The target is the YokE-like PH domain-containing protein from Micrococcaceae.

Target sequence: MARTPLRPDIAVARMNARFSLGSGRELGRLEDLLTGDETVEAMVQGRSQGCFGLLVLTDARLLFVCDGIIWKVNDDVALARISLVQWQTVFGFGALTVHVAGTALQFTGLTGPGGTAILRGLRESLAEKDQLERQVREGLIALAAHFKPDPLPDSVPADLAGAGHEFAANV

Starting design, a 64-residue minibinder: GPREILERIAEASYPVVRAGNSELWLEMILRIAEDLRREGEISEEQYRRVREEVERFYYEYFLQ

Modelled complex:
Amino acid sequence: MARTPLRPDIAVARMNARFSLGSGRELGRLEDLLTGDETVEAMVQGRSQGCFGLLVLTDARLLFVCDGIIWKVNDDVALARISLVQWQTVFGFGALTVHVAGTALQFTGLTGPGGTAILRGLRESLAEKDQLERQVREGLIALAAHFKPDPLPDSVPADLAGAGHEFAANV
Amino acid sequence: GPREILERIAEASYPVVRAGNSELWLEMILRIAEDLRREGEISEEQYRRVREEVERFYYEYFLQ
Repeated sequence: MARTPLRPDIAVARMNARFSLGSGRELGRLEDLLTGDETVEAMVQGRSQGCFGLLVLTDARLLFVCDGIIWKVNDDVALARISLVQWQTVFGFGALTVHVAGTALQFTGLTGPGGTAILRGLRESLAEKDQLERQVREGLIALAAHFKPDPLPDSVPADLAGAGHEFAANV
Repeated sequence: GPREILERIAEASYPVVRAGNSELWLEMILRIAEDLRREGEISEEQYRRVREEVERFYYEYFLQ
């Protein structure tokens, strides 16, 4: 059977990770998980929660796809929610820790240039997020400037014809 | 005005809302607004109005 060629971004990421062609079925399923404008930036084989699979960095998220007897997505984390990344090397394999909302995800057994490409991409994403947050803060401050505190209610001219009426409650 | 400011923020935030996940955009914007309130950069009243405008914009811009 002729196979549809892999998306160029996936093909490049596989080549840069230098892992075997025996993962073609996993790569086809990866295409089905992605949106039409989502781009794979790096990938590497590794382990998460006892499953061997594929760790994938896109321009929107970090995915881990476990490919055991039952194929499944174990982790799907938007880059916007990642607060910190840490890297270790254990017996020549990378170990990546990704912090999300006070919890930590670990990916181990990461090999070669694919693992470091993901680390680099995540660090770049965090730097971009810092710049974006600065822009958003400035915009929100500008927006808030349109909403001054409520002015004091018009003083009821000393007439306060019904002093104490619902005056204190109206405003 | 306020809509134009939010449109610029949305354009700058495009990578966050990719893959049709506009809820992530809303979450991020409201978190940053909350941070501004907690830090004293905007008042409680300003925060309330900002939150209302952000939520209205979200409905009109991303969900329509």

Every structure here is a computer model of the target and binder together, and every binding outcome is a prediction drawn from such models, not a measurement.

With respect to the target, is the I9→Y + I42→Y variant predicted to improve on the parent, which for now is the starting design? No, the two come out roughly equal, so the parent stays. On the binder's first helix, I9 rests against the target's V136, G139 and L140; Y9 keeps the first two and trades L140 for Q135. In the loop before the third helix, I42 touches only A144, while Y42 adds L140 and a hydrogen bond to that residue's backbone. Gains and losses may simply offset each other.

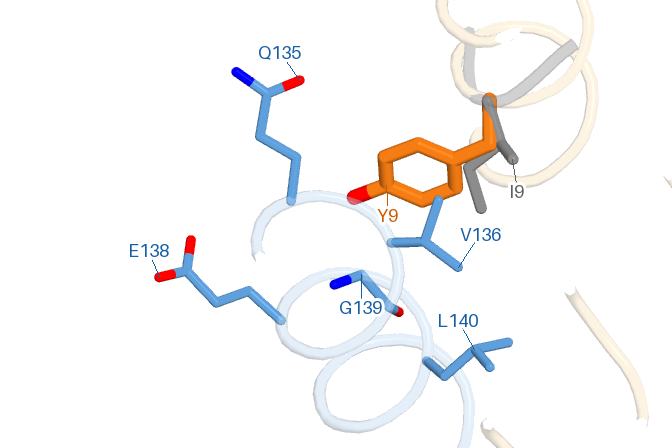
I9→Y near the target's Q135, V136, E138, G139 and L140, with the old side chain in gray, the new one in orange and the target's residues in blue. Each close-up shows one of several predicted models, with close polar atoms joined by dashes; some don't hold up in repeat predictions, and the text doesn't count them.

Should you expect L24→I + I42→Y to leave binding intact, or change it? Change it, for the better, by prediction, and this variant becomes the parent. Y42 again reaches the target's L140 and A144, with a hydrogen bond to the L140 backbone. I24, at the start of the second helix, keeps R81 but gives up A78. A tyrosine can pair greasy contact with a polar one, which may help here, though the two swaps are not separated.

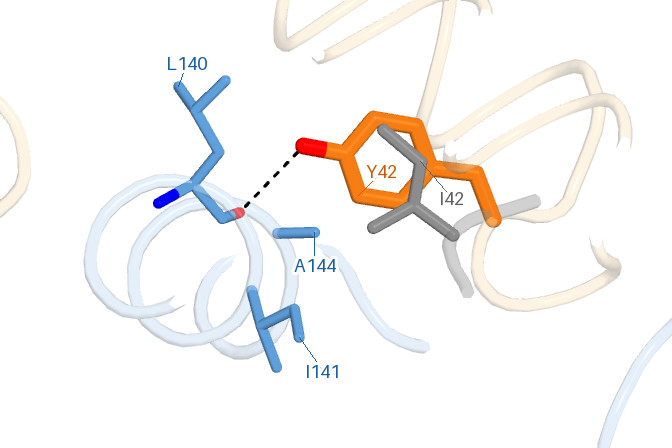
I42→Y beside the target's L140, I141 and A144.

Should A12→G + R18→K be considered a gain-of-binding variant? No, it is predicted to lose binding, and the parent is kept. R18, in the loop between the first two helices, forms salt bridges with the target's D37 and D59 and a hydrogen bond to D37's backbone. K18 holds only the D59 salt bridge. A12, on the first helix, has just a light touch on L132 and Q135, and glycine trims even that. Lysine keeps the positive charge but has fewer hydrogen-bonding groups than arginine, a plausible part of the loss.

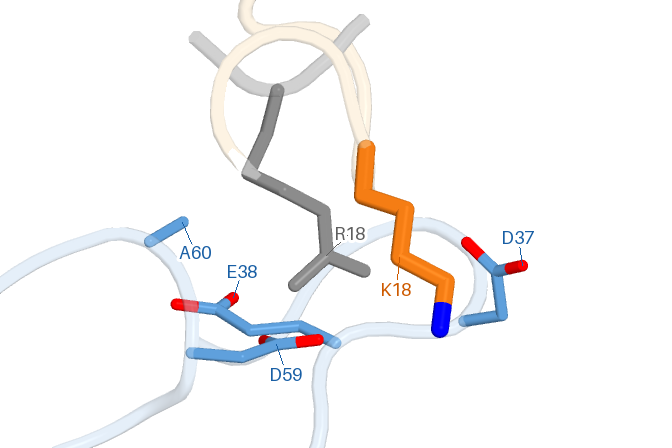
R18→K facing the target's D37, E38, D59 and A60.

Is Y42→F + E53→I an upgrade? No, more of a sidegrade, the models suggest, so the parent carries on. F42 loses the hydrogen bond to the L140 backbone but stays against the target's L140 and A144 and adds I141. Near the end of the third helix, residue 53 leans on F147 as either glutamate or isoleucine. The extra greasy contact at 42 may make up for the missing polar one.

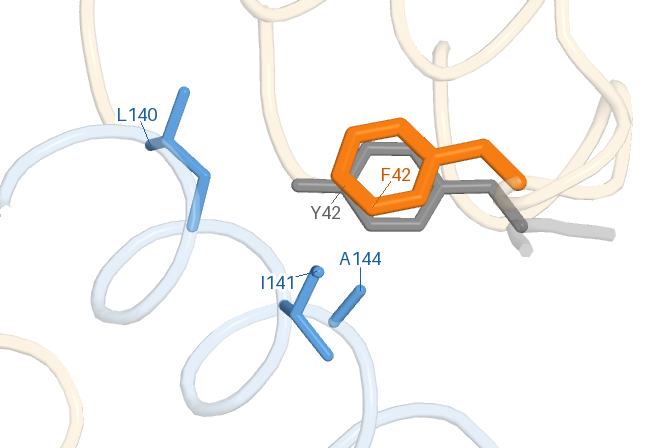
Y42→F beside the target's L140, I141 and A144.

Suppose the parent acquires A12→G + S43→L: which direction would binding move? Downward, most likely, and by a large margin; the parent is unchanged. Neither residue had more than a glancing contact, A12 with the target's L132 and Q135 and S43 with P149, and both swaps end with none. The whole binder also shifts in the model, and R18 loses its hydrogen bond to the D37 backbone. Glycine loosens helices, so A12→G may contribute, but the contacts alone don't explain so large a drop.

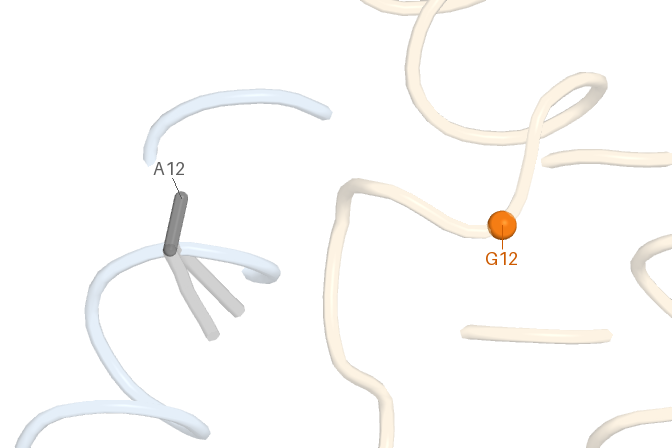
A12→G, with the old binder laid onto the new pose and no target residue close enough to be drawn.

What is the net effect on binding when the parent is altered to give the P2→I + Q46→E variant? No net effect is predicted, and the parent stays. I2, at the start of the first helix, keeps the target's L143 and H146 and adds F147. On the third helix, Q46 has a hydrogen bond to the A144 backbone and contacts with A144, F147 and P149; E46 retains only faint touches on A144 and F147. The added greasy contact at 2 may balance what is lost at 46.

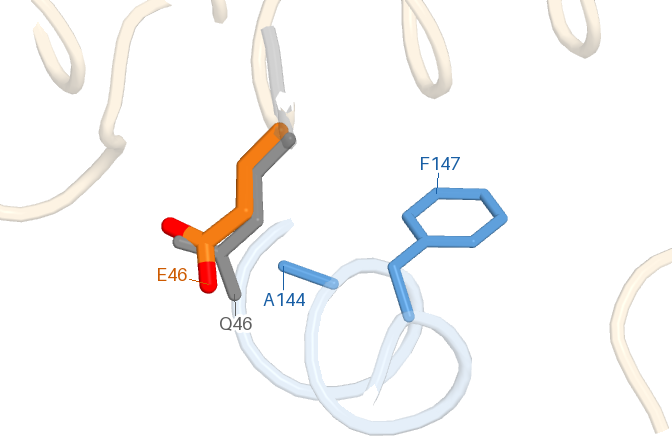
Q46→E near the target's A144 and F147, with the old binder laid onto the new pose.

Would the V17→A + Q46→F variant be a predicted improvement on the parent? No, a step backward, so it is not carried on. In the loop after the first helix, V17 just grazes the target's A80, and the smaller A17 reaches nothing. F46 loses the A144 contact and the hydrogen bond to its backbone, while resting on F147 and K148. Phenylalanine cannot replace glutamine's side-chain hydrogen bond, which may matter, but either swap could be responsible.

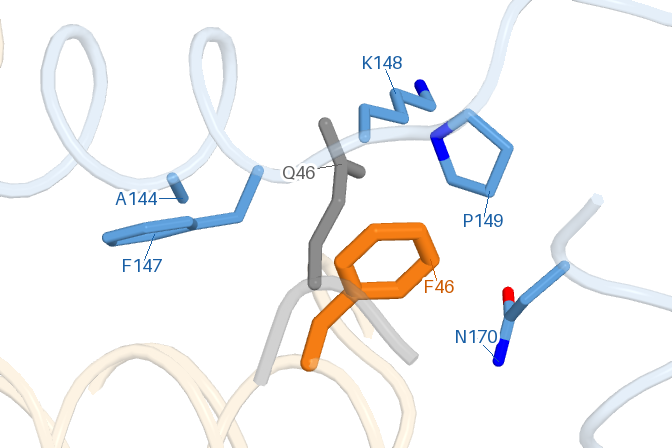
Q46→F near the target's A144, F147, K148, P149 and N170.

Does R49→F + V50→A leave binding to the target intact, or change it? It is expected to stay intact, and the parent remains. Both residues sit on the third helix. R49 lies against the target's F147, and F49 extends to L143 and H146 as well. V50 covers L143, A144 and F147, whereas A50 only brushes L143. One side chain grows as its neighbor shrinks, so the greasy contact may be largely redistributed.

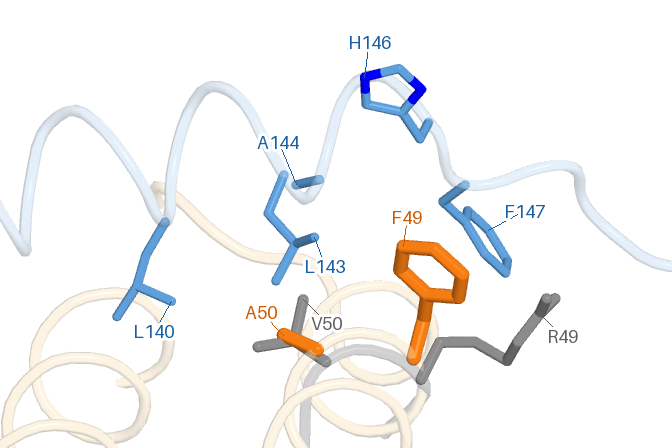
R49→F and V50→A near the target's L140, L143, A144, H146 and F147.

Should L6→V + I9→L be considered a gain-of-binding variant? No, it is predicted to lose binding, and the parent holds. The direct contacts look harmless: V6 stays on the target's L143, as L6 did, and L9 keeps V136 and G139 while adding L140. Elsewhere, though, P2 exchanges L143 for F147, and V16 loses E128 and K129. Valine is smaller than leucine and may fill the space less well, but the contacts don't settle the cause.

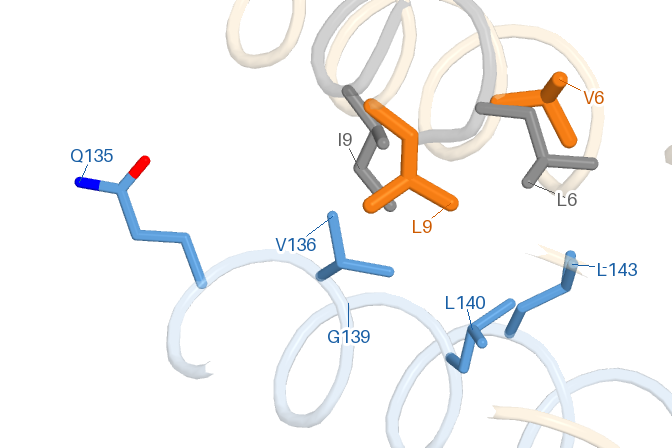
L6→V and I9→L near the target's Q135, V136, G139, L140 and L143.

Is I5→L + A19→P an upgrade? Yes, a predicted one, and it becomes the parent. On the first helix, L5 keeps the target's A142 and L143 but drops G139. Residue 19, in the loop leading to the second helix, touches nothing before or after. P2 gains F147, and I24 gains A80. Proline restricts a loop's flexibility, which might help hold the binder in shape, though the pair leaves the credit shared.

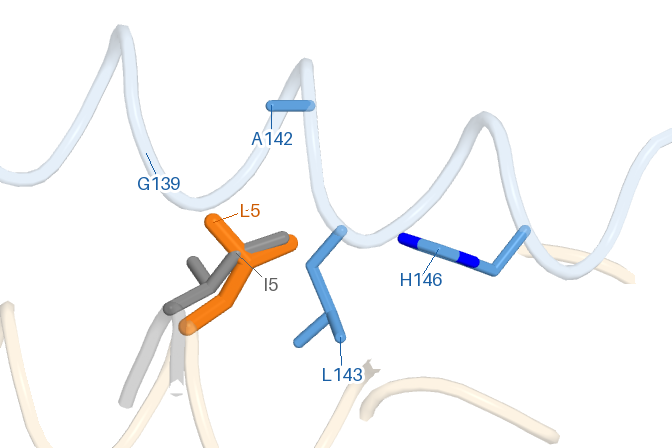
I5→L near the target's G139, A142, L143 and H146.

Now suppose the parent takes on V17→I + G20→M: which way would binding go? Upward, most likely, so this variant is the next parent. I17 settles against the target's A80 and L132, which V17 only grazed. In the same loop, G20 has no contact, while M20 reaches T35, A60 and R61. N21 also gains a hydrogen bond to the A60 backbone. Two larger greasy side chains probably cover more of the target, though their shares can't be split.

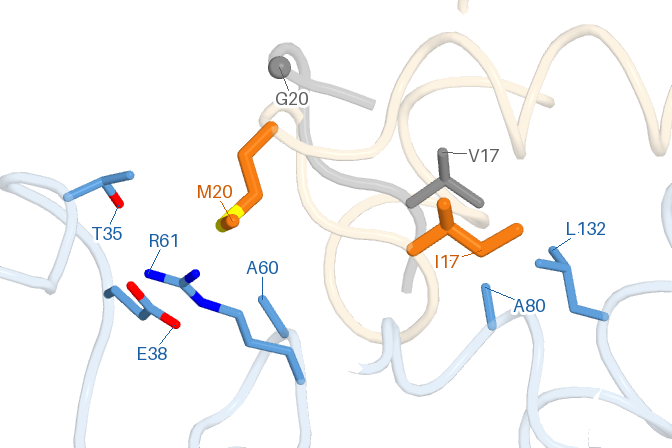
V17→I and G20→M near the target's T35, E38, A60, R61, A80 and L132.

What is the net effect on binding of altering the parent to L5→I + I9→L? None to speak of, by prediction; the parent is retained. I5 regains the target's G139 alongside A142 and L143, and L9 adds V136 to G139. Leucine and isoleucine are the same size and equally greasy, so exchanging them may matter little at these two positions on the first helix.

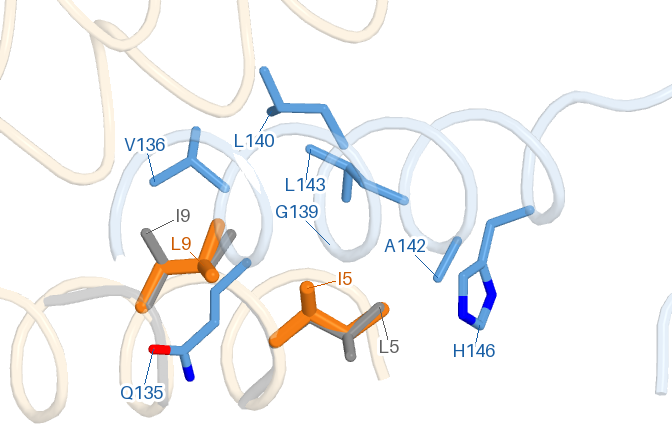
L5→I and I9→L near the target's Q135, V136, G139, L140, A142, L143 and H146.

Is the A12→H + E53→F variant predicted to be better than the parent? No, a step backward, and the parent stands. H12 actually gains a hydrogen bond to the target's Q135, where A12 had only light touches on Q135 and L132. F53 remains on F147, as E53 was. Meanwhile P2 loses L143, I29 loses V136 and Q46 loses A144. The bulkier histidine may disturb the fit, but that is uncertain with two swaps in play.

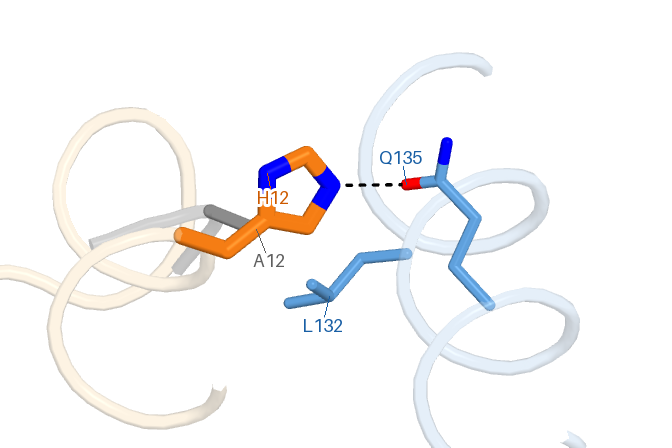
A12→H near the target's L132 and Q135.

Would P2→A + L5→F leave binding intact, or change it? Intact, according to the models, so the parent is kept. A2 holds on to the target's L143 but gives up H146 and F147. F5 trades A142 for G139 and L140 and stays on L143. The larger aromatic ring at 5 may compensate for the smaller side chain at 2.

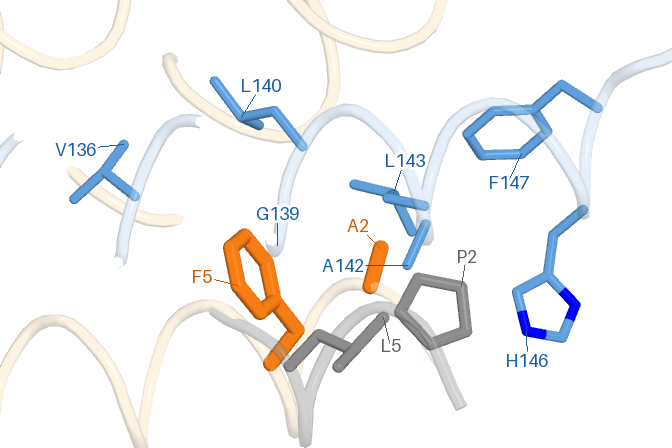
P2→A and L5→F near the target's V136, G139, L140, A142, L143, H146 and F147.

Should I24→D + E53→M be considered a gain-of-binding variant? No, it is predicted to lose binding heavily, and the parent remains. I24 rests on the target's A80 and R81; D24 keeps only R81. M53 stays on F147 and adds L143, yet P2 loses both of those residues. Aspartate has the opposite charge to R81, but it is short and polar where a greasy side chain had been, a likely part of the damage.

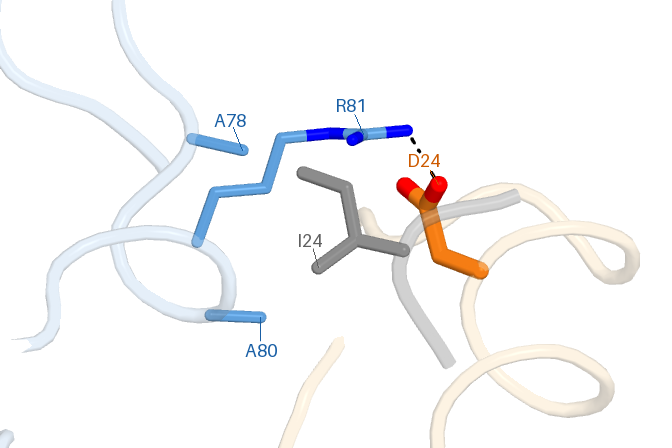
I24→D near the target's A78, A80 and R81.

Is R18→A + E27→P an upgrade? No, a predicted downgrade, so the parent is unchanged. R18 has a salt bridge with the target's D59 and contacts with D59 and A60; A18 keeps only A60. On the second helix, E27 forms a salt bridge with R81, and P27 touches nothing. Two charge pairs vanish together, and proline fits poorly inside a helix, so either swap could plausibly hurt.

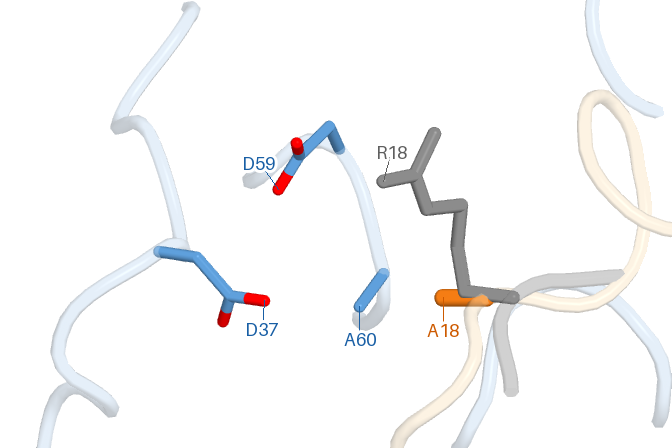
R18→A near the target's D37, D59 and A60.

If the parent acquires L5→A + E27→L, which direction would binding move? Downward, most likely, and the parent stays. A5 is too small to keep the target's A142 and L143, and L27 has no charge with which to hold R81. A greasy contact and a salt bridge are lost at once, and both losses may count.

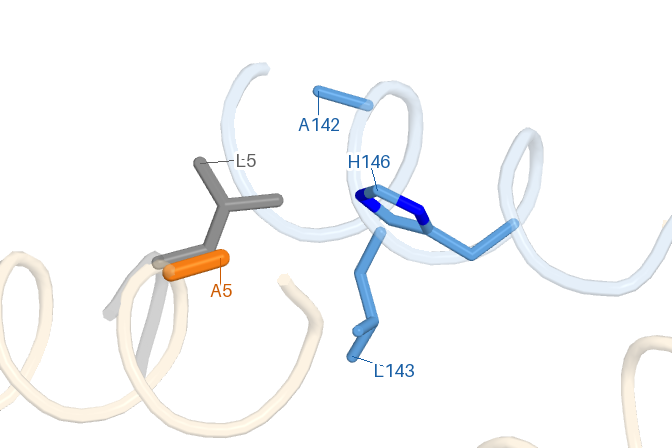
L5→A near the target's A142, L143 and H146.

What is the net effect when the parent is altered to give I9→P + R49→Y? A large net loss in binding is predicted, so the parent is kept. P9 no longer touches the target's G139, while Y49 stays on F147 and adds L143. The binder also sits differently in the model. Proline tends to break or bend a helix, and position 9 lies within the first one, which makes it the likelier culprit.

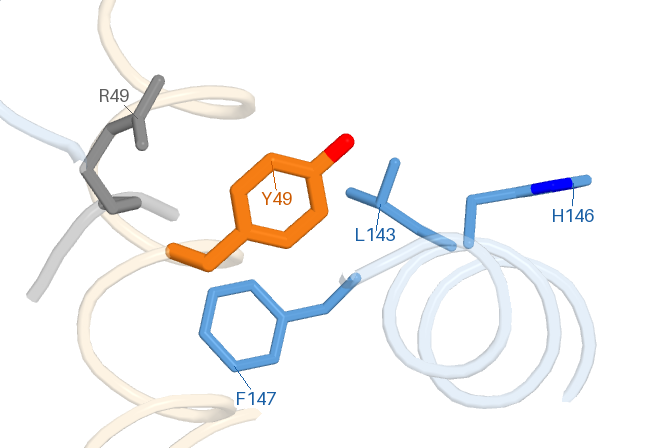
R49→Y near the target's L143, H146 and F147.

Finally, is the R18→Y + E27→D variant expected to improve on the parent? No, it is predicted to fall far behind. Y18 makes hydrogen bonds to the target's D59 and its backbone and still touches A60, but it has no positive charge for a salt bridge. D27 keeps the negative charge but, one carbon shorter than glutamate, loses R81. M20 also lets go of A60 and R61. The lost charge pairs may explain part of the drop.

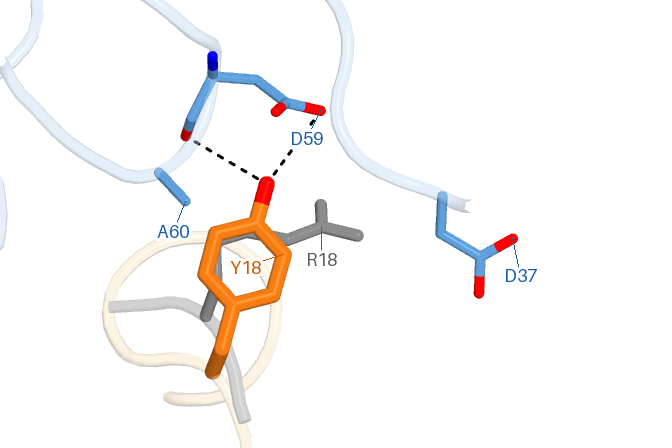
R18→Y near the target's D37, D59 and A60.

The parent left standing is therefore the best design overall, predicted to be far better than the start. It carries L24→I, I42→Y, I5→L, A19→P, V17→I and G20→M.

Final design: GPRELLERIAEASYPVIRPMNSEIWLEMILRIAEDLRREGEYSEEQYRRVREEVERFYYEYFLQ

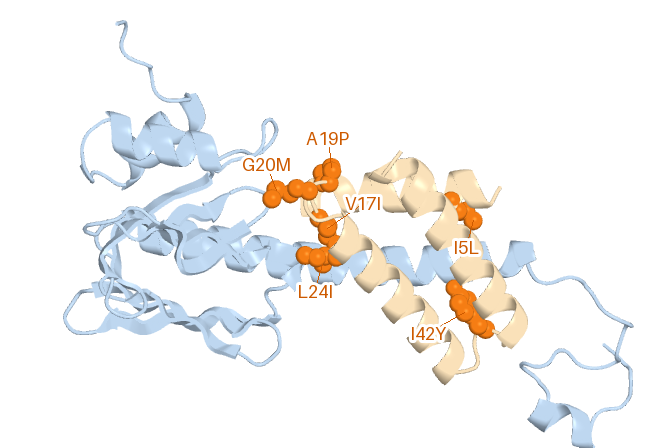
The whole final complex, with the target in pale blue, the binder in pale orange and the side chains that differ from the start as orange spheres.

What does this target want from a binder? The predictions favor a greasy first helix, with positions 2, 5, 6 and 9 lying along the target's G139, A142, L143, H146 and F147. Position 5 seems to accept leucine, isoleucine or phenylalanine, while alanine appears only in a losing pair. Position 9 tolerates isoleucine, leucine or tyrosine in some pairings, but proline is best avoided there. Small A12 looks worth leaving alone: glycine and histidine both appear only in losing variants, though never by themselves.

In the first loop, the models favor isoleucine at 17 and methionine at 20, tested together, against A80, L132, T35, A60 and R61. Arginine at 18 suits the acidic D59; lysine, alanine and tyrosine all come with losses, always beside another swap. Likewise, glutamate at 27 pairs with R81, and every variant that replaces it is predicted to be worse, again never in isolation.

On the second helix, a greasy residue at 24 seems preferable to an acid. M28, I29, I32 and L36 cover the target's L132, V136 and L140 region, while R31 and E39 pair with E133 and R137; none of these was varied, so their importance is inferred from contacts alone.

Around L140, A144 and F147, an aromatic residue at 42 looks suitable, with or without tyrosine's hydrogen bond. Positions 46, 49 and 50 allow some change, though phenylalanine at 46 comes with a loss. Position 53 gives no clear lesson, since its swaps always travel with others. Overall, the predictions favor greasy side chains of adequate size, matched charges at the rim and no proline within the helices.